# Side-chain swaps in a nanobody against a Sel1 repeat protein

The target, a Sel1 repeat family protein from Spirochaetaceae (possibly a single domain): MVDNNKKKTIFNIIPEEGFIKIPKTGSVVVSSGDRVVLVRKANELMNKKDYNGAKRIYLAIEYSAGLIRLGDYYENNGNTLEALKMYKAAKAQAKLENISKKMADVLRVWLKS

The starting binder, a 122-residue nanobody: QVQLVESGGGVVQAGGSLRLSCAASGSNYNPFRMAWYRQAPGNVRRLVAAILTLLGITNYEDSVRGRFTISRDNAENTVSLQMNSLKPEDTAIYYCNVNTLDELARGGGGSWGQGTQVTVSS

Predicted starting complex, target first:
Amino acid sequence: MVDNNKKKTIFNIIPEEGFIKIPKTGSVVVSSGDRVVLVRKANELMNKKDYNGAKRIYLAIEYSAGLIRLGDYYENNGNTLEALKMYKAAKAQAKLENISKKMADVLRVWLKS
Amino acid sequence: QVQLVESGGGVVQAGGSLRLSCAASGSNYNPFRMAWYRQAPGNVRRLVAAILTLLGITNYEDSVRGRFTISRDNAENTVSLQMNSLKPEDTAIYYCNVNTLDELARGGGGSWGQGTQVTVSS
């Protein structure tokens, strides 16, 4: 249940400039009802290929499944840096270890050349 | 698939400078490694300079260390090679090369530009 008299509206969270500090993982608190609305909105943005819009919402609410989905998108498109940022925010340890193993393998070869 | 366009080559006198640029066009591509290679007439293509984009680690061929600087513009998805104190020995075709992490991990060669001629006269 959302108590609009005591909490920020979800529209204040979604706008780029809003009153929200630039979030790090876990810095924004929203009601359970507002969270569901934000997840739906972010998923719609993903489906429309608005990845930056989806990213802002998933980061703000710490929606791990959405962040992993973004990480997978970035990794499949060769964007290792953004993939790592998303997996770190999602606390997706297995995904981070996979990339770390790949990087270690590449660095080992690189340093011997 | 990514397209690479090198620019900045040309003819310059010894002691001069050139700046090579390589722009990736096309999809949302963010390579893990960007590099410059060169091939002098009658020789094999050799690494000149490389940068690991995530870590910012650079590597240079010994003969260019201190004279050449590789840099990357994250916003423009471009890699540049600032070449100072040029010598006739630097005369070559310079090629841009980019790789994703997966390409490097599999031993793949990544994507190559068409090359740009650099000629350093005495």

All structures and binding changes here are computed, and none has been confirmed by measurement. Numbering is sequential along each chain and follows no antibody scheme.

The site is mostly helical, with a short loop at target Gly78 and Asn79 that meets binder Thr100 and Asn30. Binder Phe32, Leu101 and Leu104 cover a nonpolar patch formed by target Met103 and Val106, while binder Leu54 and Leu55 reach target Leu81 and Leu107. Target Trp110 lies against binder Arg33, Ala50, Leu52 and Asn59, and target Lys102 forms a salt bridge with binder Asp102.

Each candidate is built on and compared with the reference, the best design so far, which is initially the starting nanobody.

## Phenylalanine 32 to isoleucine

There is reason to expect that swapping phenylalanine 32 to isoleucine, in CDR1, makes binding weaker. Phe32 rests against target Met103 and Val106, and the candidate has no reliably modelled pose. Isoleucine is also nonpolar but is smaller and branches near the backbone, so it may fail to cover the surface that the flat ring does. Phe32 stays.

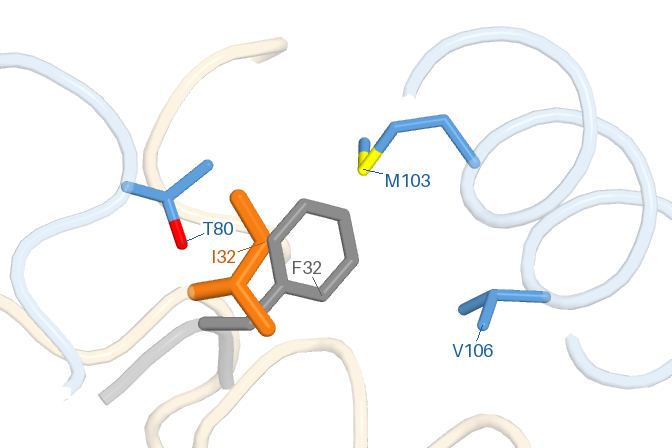
Phenylalanine 32 (gray) to isoleucine (orange), with target Thr80, Met103 and Val106 in blue. Each close-up shows one of several predicted models, with close polar atoms joined by dashes; a bond that most other predictions lack is treated as absent in the text.

## Asparagine 28 to isoleucine

Predicted affinity after swapping asparagine 28 to isoleucine stands above that of the reference. In CDR1, Asn28 only grazes target Tyr73, Tyr74, Asn77 and Asn79. Ile28 settles against both tyrosines and Asn77 and makes a backbone hydrogen bond to Asn79. Elsewhere, binder Ala105 gains contact with target Lys102.

The tyrosine rings probably suit a hydrocarbon side chain better than an amide, which pays more to shed its water. This candidate becomes the reference.

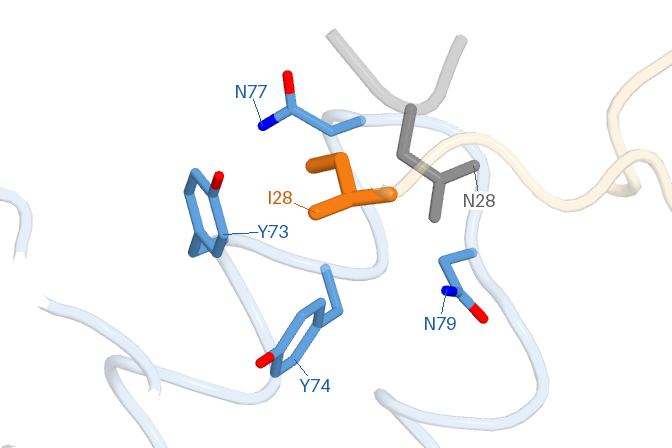
Asparagine 28 to isoleucine, with target Tyr73, Tyr74, Asn77 and Asn79.

## Isoleucine 28 to aspartate, leucine 54 to arginine

For isoleucine 28 to aspartate with leucine 54 to arginine, the predicted binding outlook is strongly negative. In the reference, Ile28 lies on the target tyrosines, and Leu54 in CDR2 touches target Leu81 and Met103. The candidate cannot be placed with confidence. Both swaps bring a charge to a largely nonpolar surface, so either could be responsible, and neither is kept.

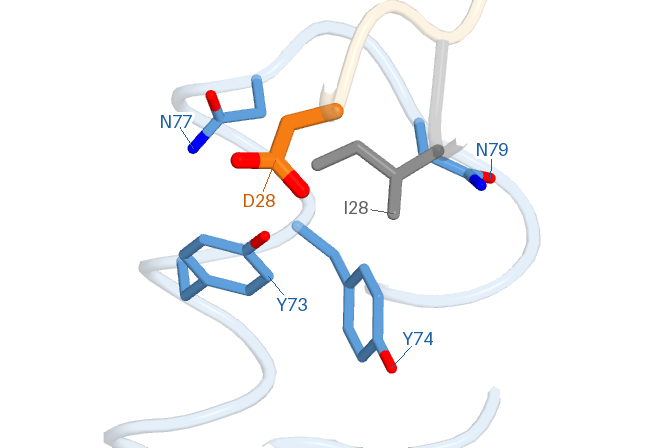
Isoleucine 28 to aspartate, laid onto the reference pose beside target Tyr73, Tyr74, Asn77 and Asn79.

## Threonine 58 to valine

Swapping threonine 58 to valine has no clear effect on predicted binding. Both side chains at this CDR2 position only brush target Trp110. They are similar in shape, and trading a hydroxyl for a methyl seems to matter little at the edge of the interface. The reference keeps Thr58.

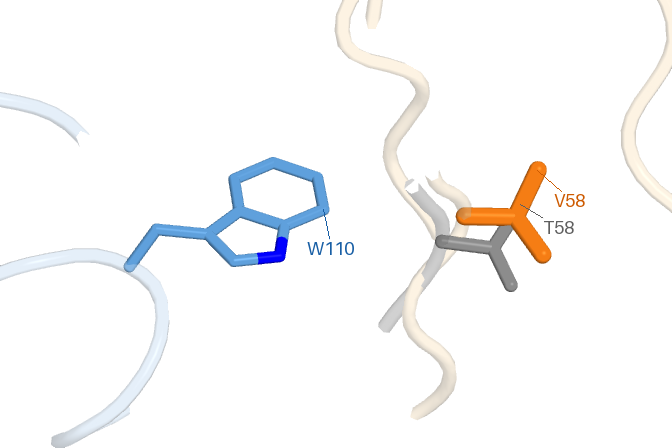
Threonine 58 to valine, with target Trp110.

## Threonine 100 to glutamine

Versus the reference, the candidate changing threonine 100 to glutamine is predicted to bind far worse. Thr100, in CDR3, sits against target Gly78, and no dependable pose emerges with glutamine. Contact with glycine means a close approach to the target backbone, which may leave no room for a longer side chain. The swap is dropped.

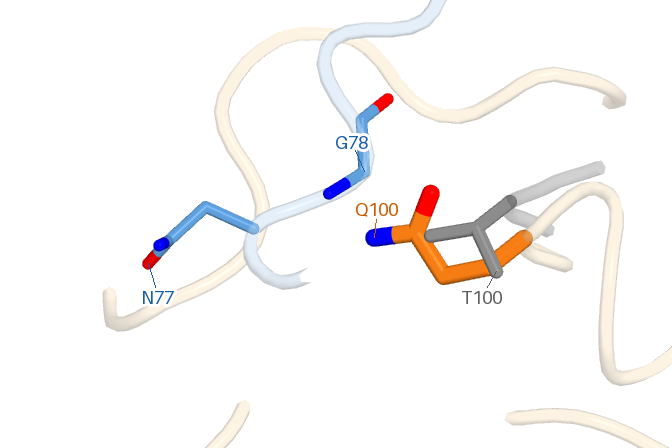
Threonine 100 to glutamine, with target Asn77 and Gly78.

## Leucine 52 to lysine

Changing leucine 52 to lysine can be expected to make binding much weaker. Leu52 belongs to the CDR2 surface that receives target Trp110, and with lysine the binder's placement becomes uncertain. A plausible cause is that a branched hydrocarbon fits the indole ring better than a flexible chain whose charged tip needs water. Leu52 stays.

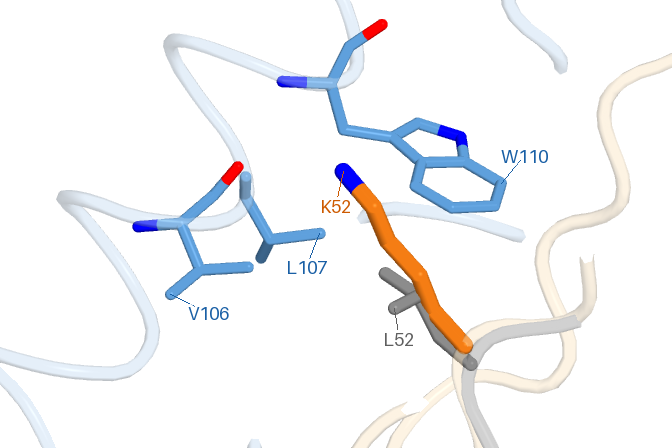
Leucine 52 to lysine, laid onto the reference pose beside target Val106, Leu107 and Trp110.

## Leucine 101 to serine

Computed affinity after swapping leucine 101 to serine falls far below that of the reference. From CDR3, Leu101 reaches target Lys102, Met103 and Val106. The candidate has no trustworthy pose, but a small, polar serine would presumably leave much of this patch uncovered. Leu101 is retained.

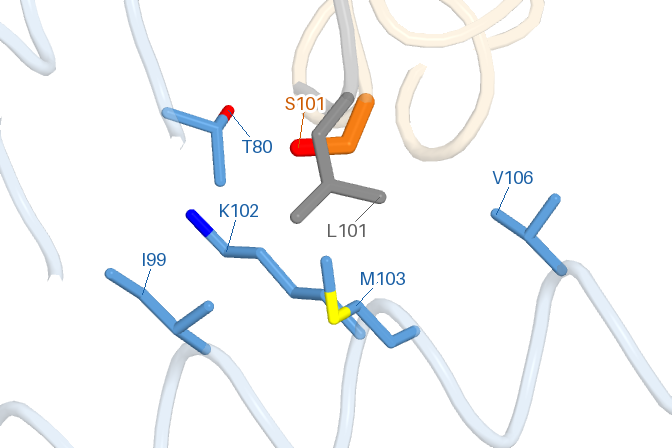
Leucine 101 to serine, laid onto the reference pose among target Thr80, Ile99, Lys102, Met103 and Val106.

## Threonine 100 to tyrosine

The modelled outlook for threonine 100 to tyrosine is a large loss of binding. The contact of Thr100 with target Gly78 gives way to an uncertain complex. Tyrosine and glutamine differ chemically but are both larger than threonine, which supports the idea that space beside the target loop is tight. The reference is unchanged.

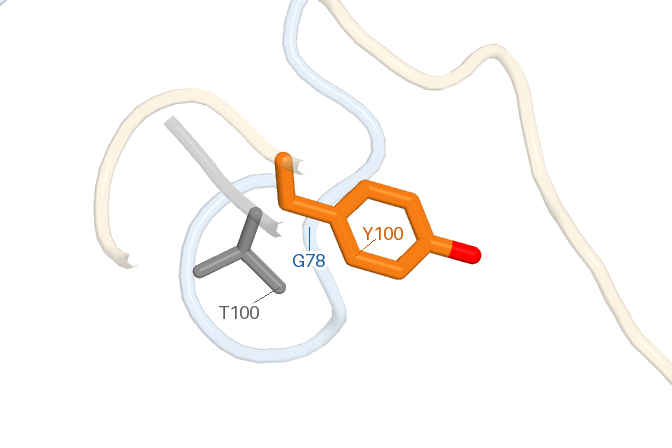
Threonine 100 to tyrosine, with target Gly78.

## Leucine 55 to isoleucine

Swapping leucine 55 to isoleucine leaves predicted binding about the same. Leu55, in CDR2, leans on target Leu107, whereas Ile55 hardly reaches it. The swap preserves size and nonpolar character, and the looser contact appears to cost little. It is not carried forward.

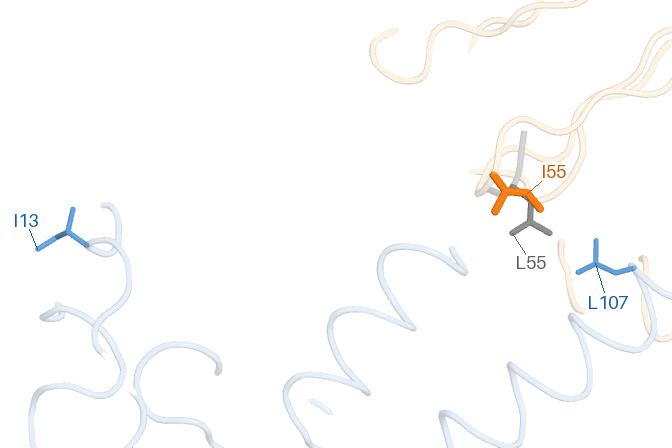
Leucine 55 to isoleucine, with target Ile13 and Leu107.

## Leucine 54 to methionine, leucine 55 to phenylalanine

Compared with the reference, the candidate combining leucine 54 to methionine and leucine 55 to phenylalanine is predicted to bind better. Met54 keeps the contacts of Leu54 with target Leu81 and Met103 and extends to target Thr80 and Leu84. Phe55 stays on target Leu107, and binder Leu101 now also meets target Thr80.

Methionine's longer, flexible chain may follow this nonpolar surface more closely, and phenylalanine offers a broader face. Neither swap is tested alone, so the gain belongs to the pair. Both enter the reference.

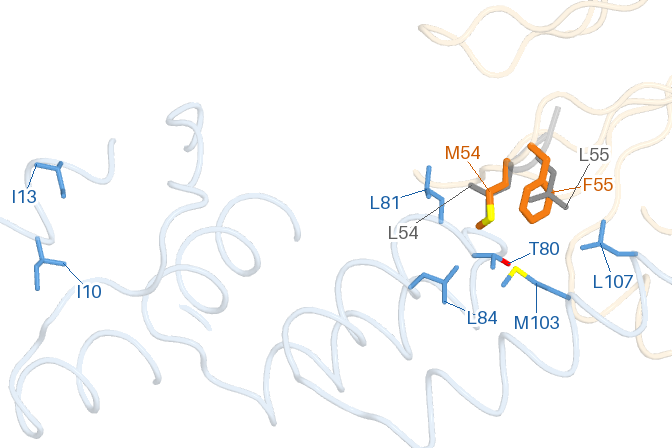
Leucine 54 to methionine and leucine 55 to phenylalanine, with target residues including Thr80, Leu81, Leu84, Met103 and Leu107.

## Alanine 105 to valine

There is reason to expect that swapping alanine 105 to valine makes binding stronger. This CDR3 position touches target Lys102 before and after, so no new partner explains the gain. Valine's extra methyl groups may cover more of the lysine's hydrocarbon stem. Val105 joins Ile28, Met54 and Phe55 in the reference.

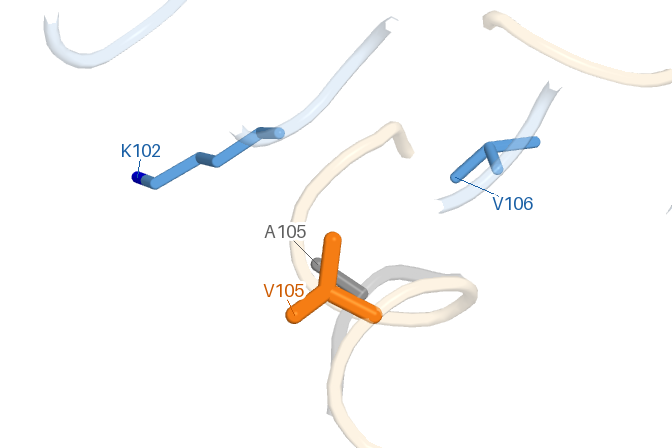
Alanine 105 to valine, with target Lys102 and Val106.

## Phenylalanine 55 to methionine, leucine 101 to lysine

Predicted affinity after phenylalanine 55 to methionine and leucine 101 to lysine stands far below that of the reference. There, Phe55 contacts target Leu107, and Leu101 sits among target Thr80, Lys102, Met103 and Val106. The candidate yields no convincing pose. The new lysine is the likelier cause, since it brings positive charge to a nonpolar patch beside a target lysine, but the effects cannot be separated. Both swaps are dropped.

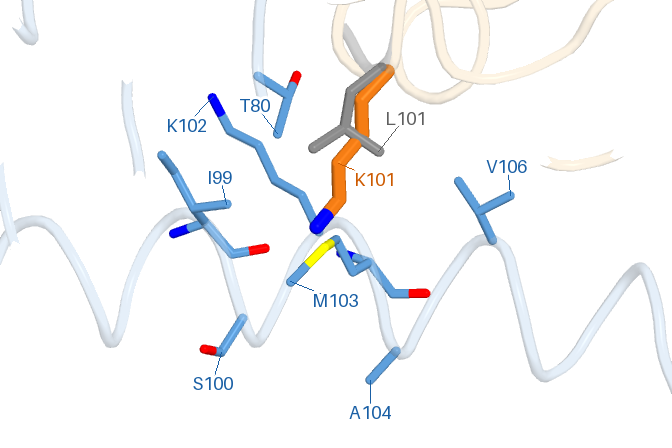
Leucine 101 to lysine, laid onto the reference pose near target Thr80, Lys102, Met103 and Val106.

## Isoleucine 28 to valine, leucine 101 to phenylalanine

For isoleucine 28 to valine with leucine 101 to phenylalanine, the computed binding outlook is strongly negative. Phe101 keeps the partners of Leu101 and adds target Leu81, but the pose shifts, and Val28 has no lasting hold on the target. Binder Tyr29 and Asn30 lose packing against the target loop, and the backbone hydrogen bond from Asn30 to target Gly78 disappears. Instead, binder Asn30 and Phe32 touch target Leu81, and Asn30 hydrogen bonds to target Glu82.

The larger ring may displace the binder, the shorter valine may loosen CDR1, or both. New contacts evidently need not repay those lost, and neither swap is kept.

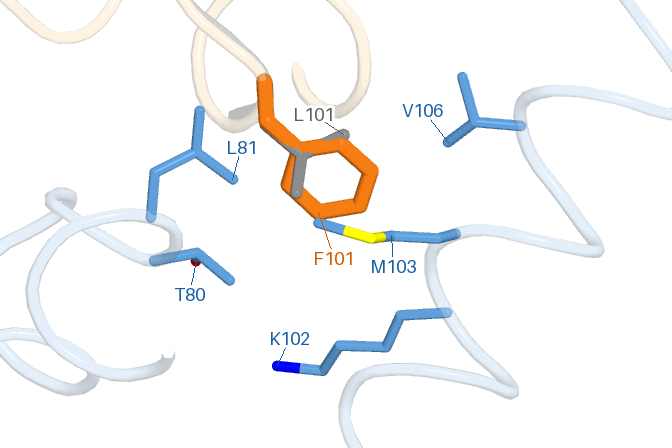
Leucine 101 to phenylalanine, with the reference binder laid onto the new pose near target Thr80, Leu81, Lys102, Met103 and Val106.

## Tyrosine 29 to asparagine, phenylalanine 32 to arginine

Swapping tyrosine 29 to asparagine and phenylalanine 32 to arginine greatly weakens predicted binding. In the reference, Tyr29 lies against target Gly78, and Phe32 covers target Met103 and Val106. Without these CDR1 rings, the pose is unresolved. Arginine seems poorly suited to a nonpolar patch where even isoleucine falls short, though losing Tyr29 may also contribute. The reference keeps both rings.

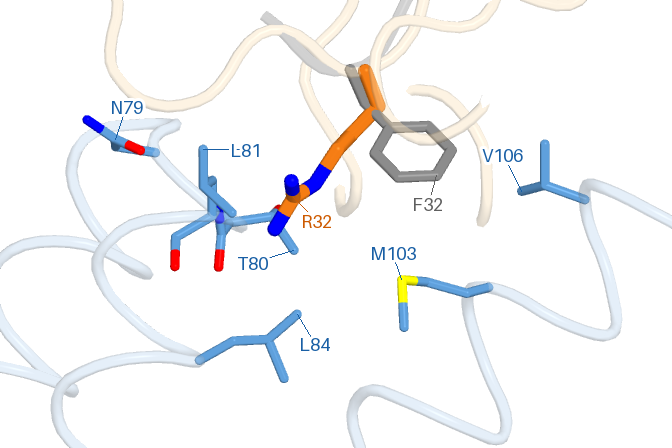
Phenylalanine 32 to arginine, laid onto the reference pose near target Thr80, Leu81, Met103 and Val106.

## Proline 31 to alanine, leucine 101 to glutamate

Against the reference, the candidate with proline 31 to alanine and leucine 101 to glutamate is modelled to bind far worse. Pro31 in CDR1 only skims target Gly78, while Leu101 occupies the patch around target Met103 and Val106. No reliable complex is found. Burying a carboxylate there would probably be costly, even near target Lys102, and removing proline could also make CDR1 more flexible. Both swaps are set aside.

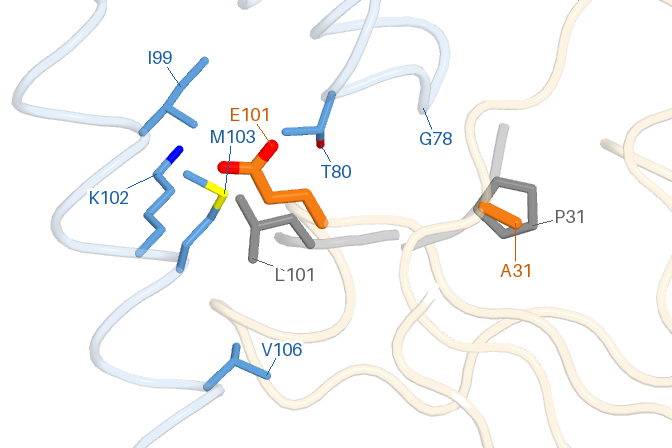
Leucine 101 to glutamate and proline 31 to alanine, laid onto the reference pose near target Gly78, Lys102, Met103 and Val106.

## Aspartate 102 to tryptophan

Changing binder aspartate 102 to tryptophan is expected to make binding weaker. Asp102, in CDR3, forms a salt bridge with target Lys102 but also lies near the like charge of target Glu75. Tryptophan rests against the lysine without pairing with its charge. The salt bridge seems to be worth more than the new packing and the relief from repulsion, and Asp102 stays.

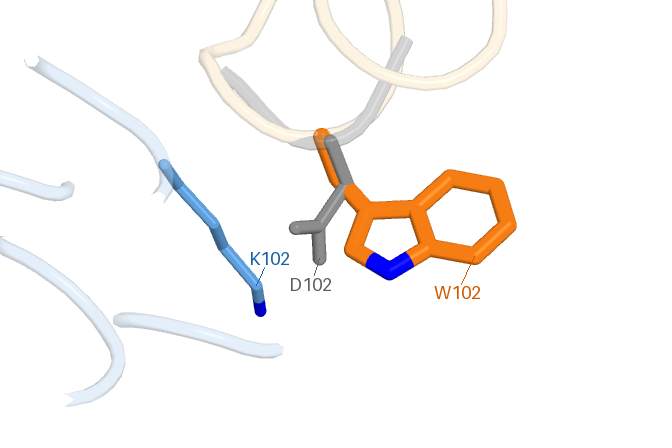
Binder aspartate 102 to tryptophan, with target Lys102.

## Leucine 101 to tyrosine

Modelled affinity after swapping leucine 101 to tyrosine lies far below that of the reference. Tyr101 touches target Lys102 but gives up target Thr80, Met103 and Val106. The binder moves, and its Ile28 loses target Tyr73 and Asn77 along with the hydrogen bond to Asn79. This single swap suggests that a bulky ring at 101 can disturb CDR1's contacts by itself, which may also apply to the earlier phenylalanine. Leu101 stays.

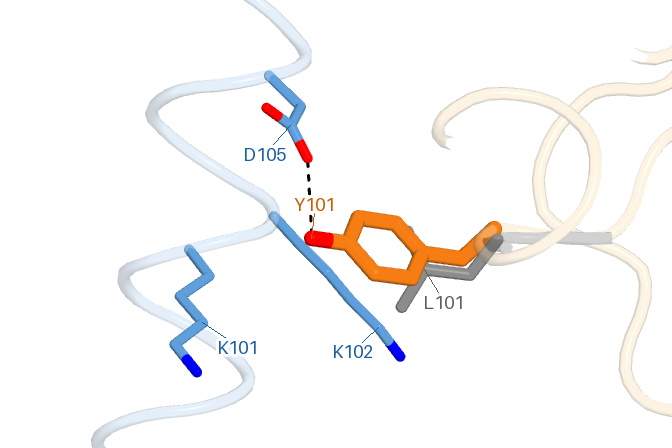
Binder leucine 101 to tyrosine, with the reference binder laid onto the new pose near target Lys101, Lys102 and Asp105.

## Proline 31 to threonine, leucine 104 to isoleucine

For proline 31 to threonine with leucine 104 to isoleucine, the predicted binding outlook is sharply negative. In the reference, Pro31 scarcely meets target Gly78, and Leu104 in CDR3 rests on target Val106. The candidate has no well-defined pose, and these modest contacts do not explain so large a loss. Both candidates lacking Pro31 fare badly, hinting at a role in loop shape, but each carries another swap. Neither change is kept.

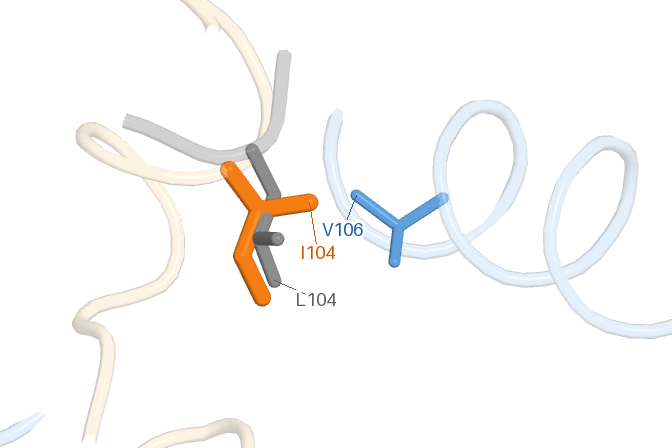
Leucine 104 to isoleucine, with target Val106.

## The final design and what the target wants

The best design overall: QVQLVESGGGVVQAGGSLRLSCAASGSIYNPFRMAWYRQAPGNVRRLVAAILTMFGITNYEDSVRGRFTISRDNAENTVSLQMNSLKPEDTAIYYCNVNTLDELVRGGGGSWGQGTQVTVSS

It carries asparagine 28 to isoleucine, leucine 54 to methionine, leucine 55 to phenylalanine and alanine 105 to valine. It is predicted to bind far better than the starting nanobody, and its interface is modelled with moderate confidence.

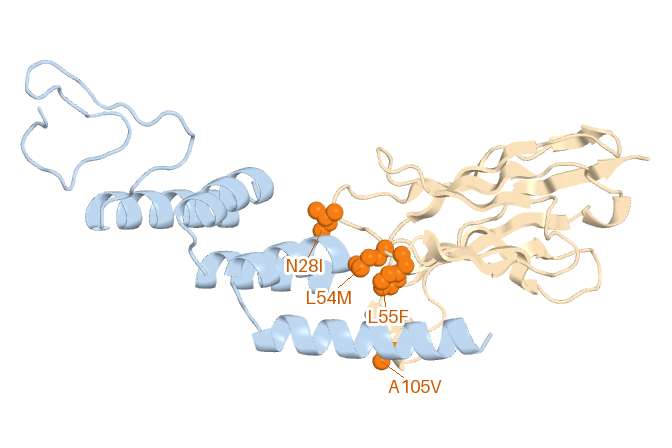
The final complex, with the target in pale blue, the binder in pale orange and side chains that differ from the start as orange spheres.

The predictions favor nonpolar side chains sized to each part of the site. At the center, they prefer leucine at binder position 101 and phenylalanine at 32 against target Met103 and Val106, with leucine at 52 against target Trp110. The gains come around this core: isoleucine at 28 on target Tyr73 and Tyr74, methionine at 54 together with phenylalanine at 55 across target Leu81, Leu84 and Leu107, and valine at 105 beside target Lys102.

Among polar residues, the predictions favor a compact threonine at binder position 100 next to target Gly78, and an aspartate at 102 to pair with target Lys102. They argue against charges on the nonpolar patches, larger side chains at binder position 100, and small polar or aromatic residues at 101. Binder Tyr29, Pro31 and Leu104 are prudent to keep, although the evidence for them comes only from paired swaps.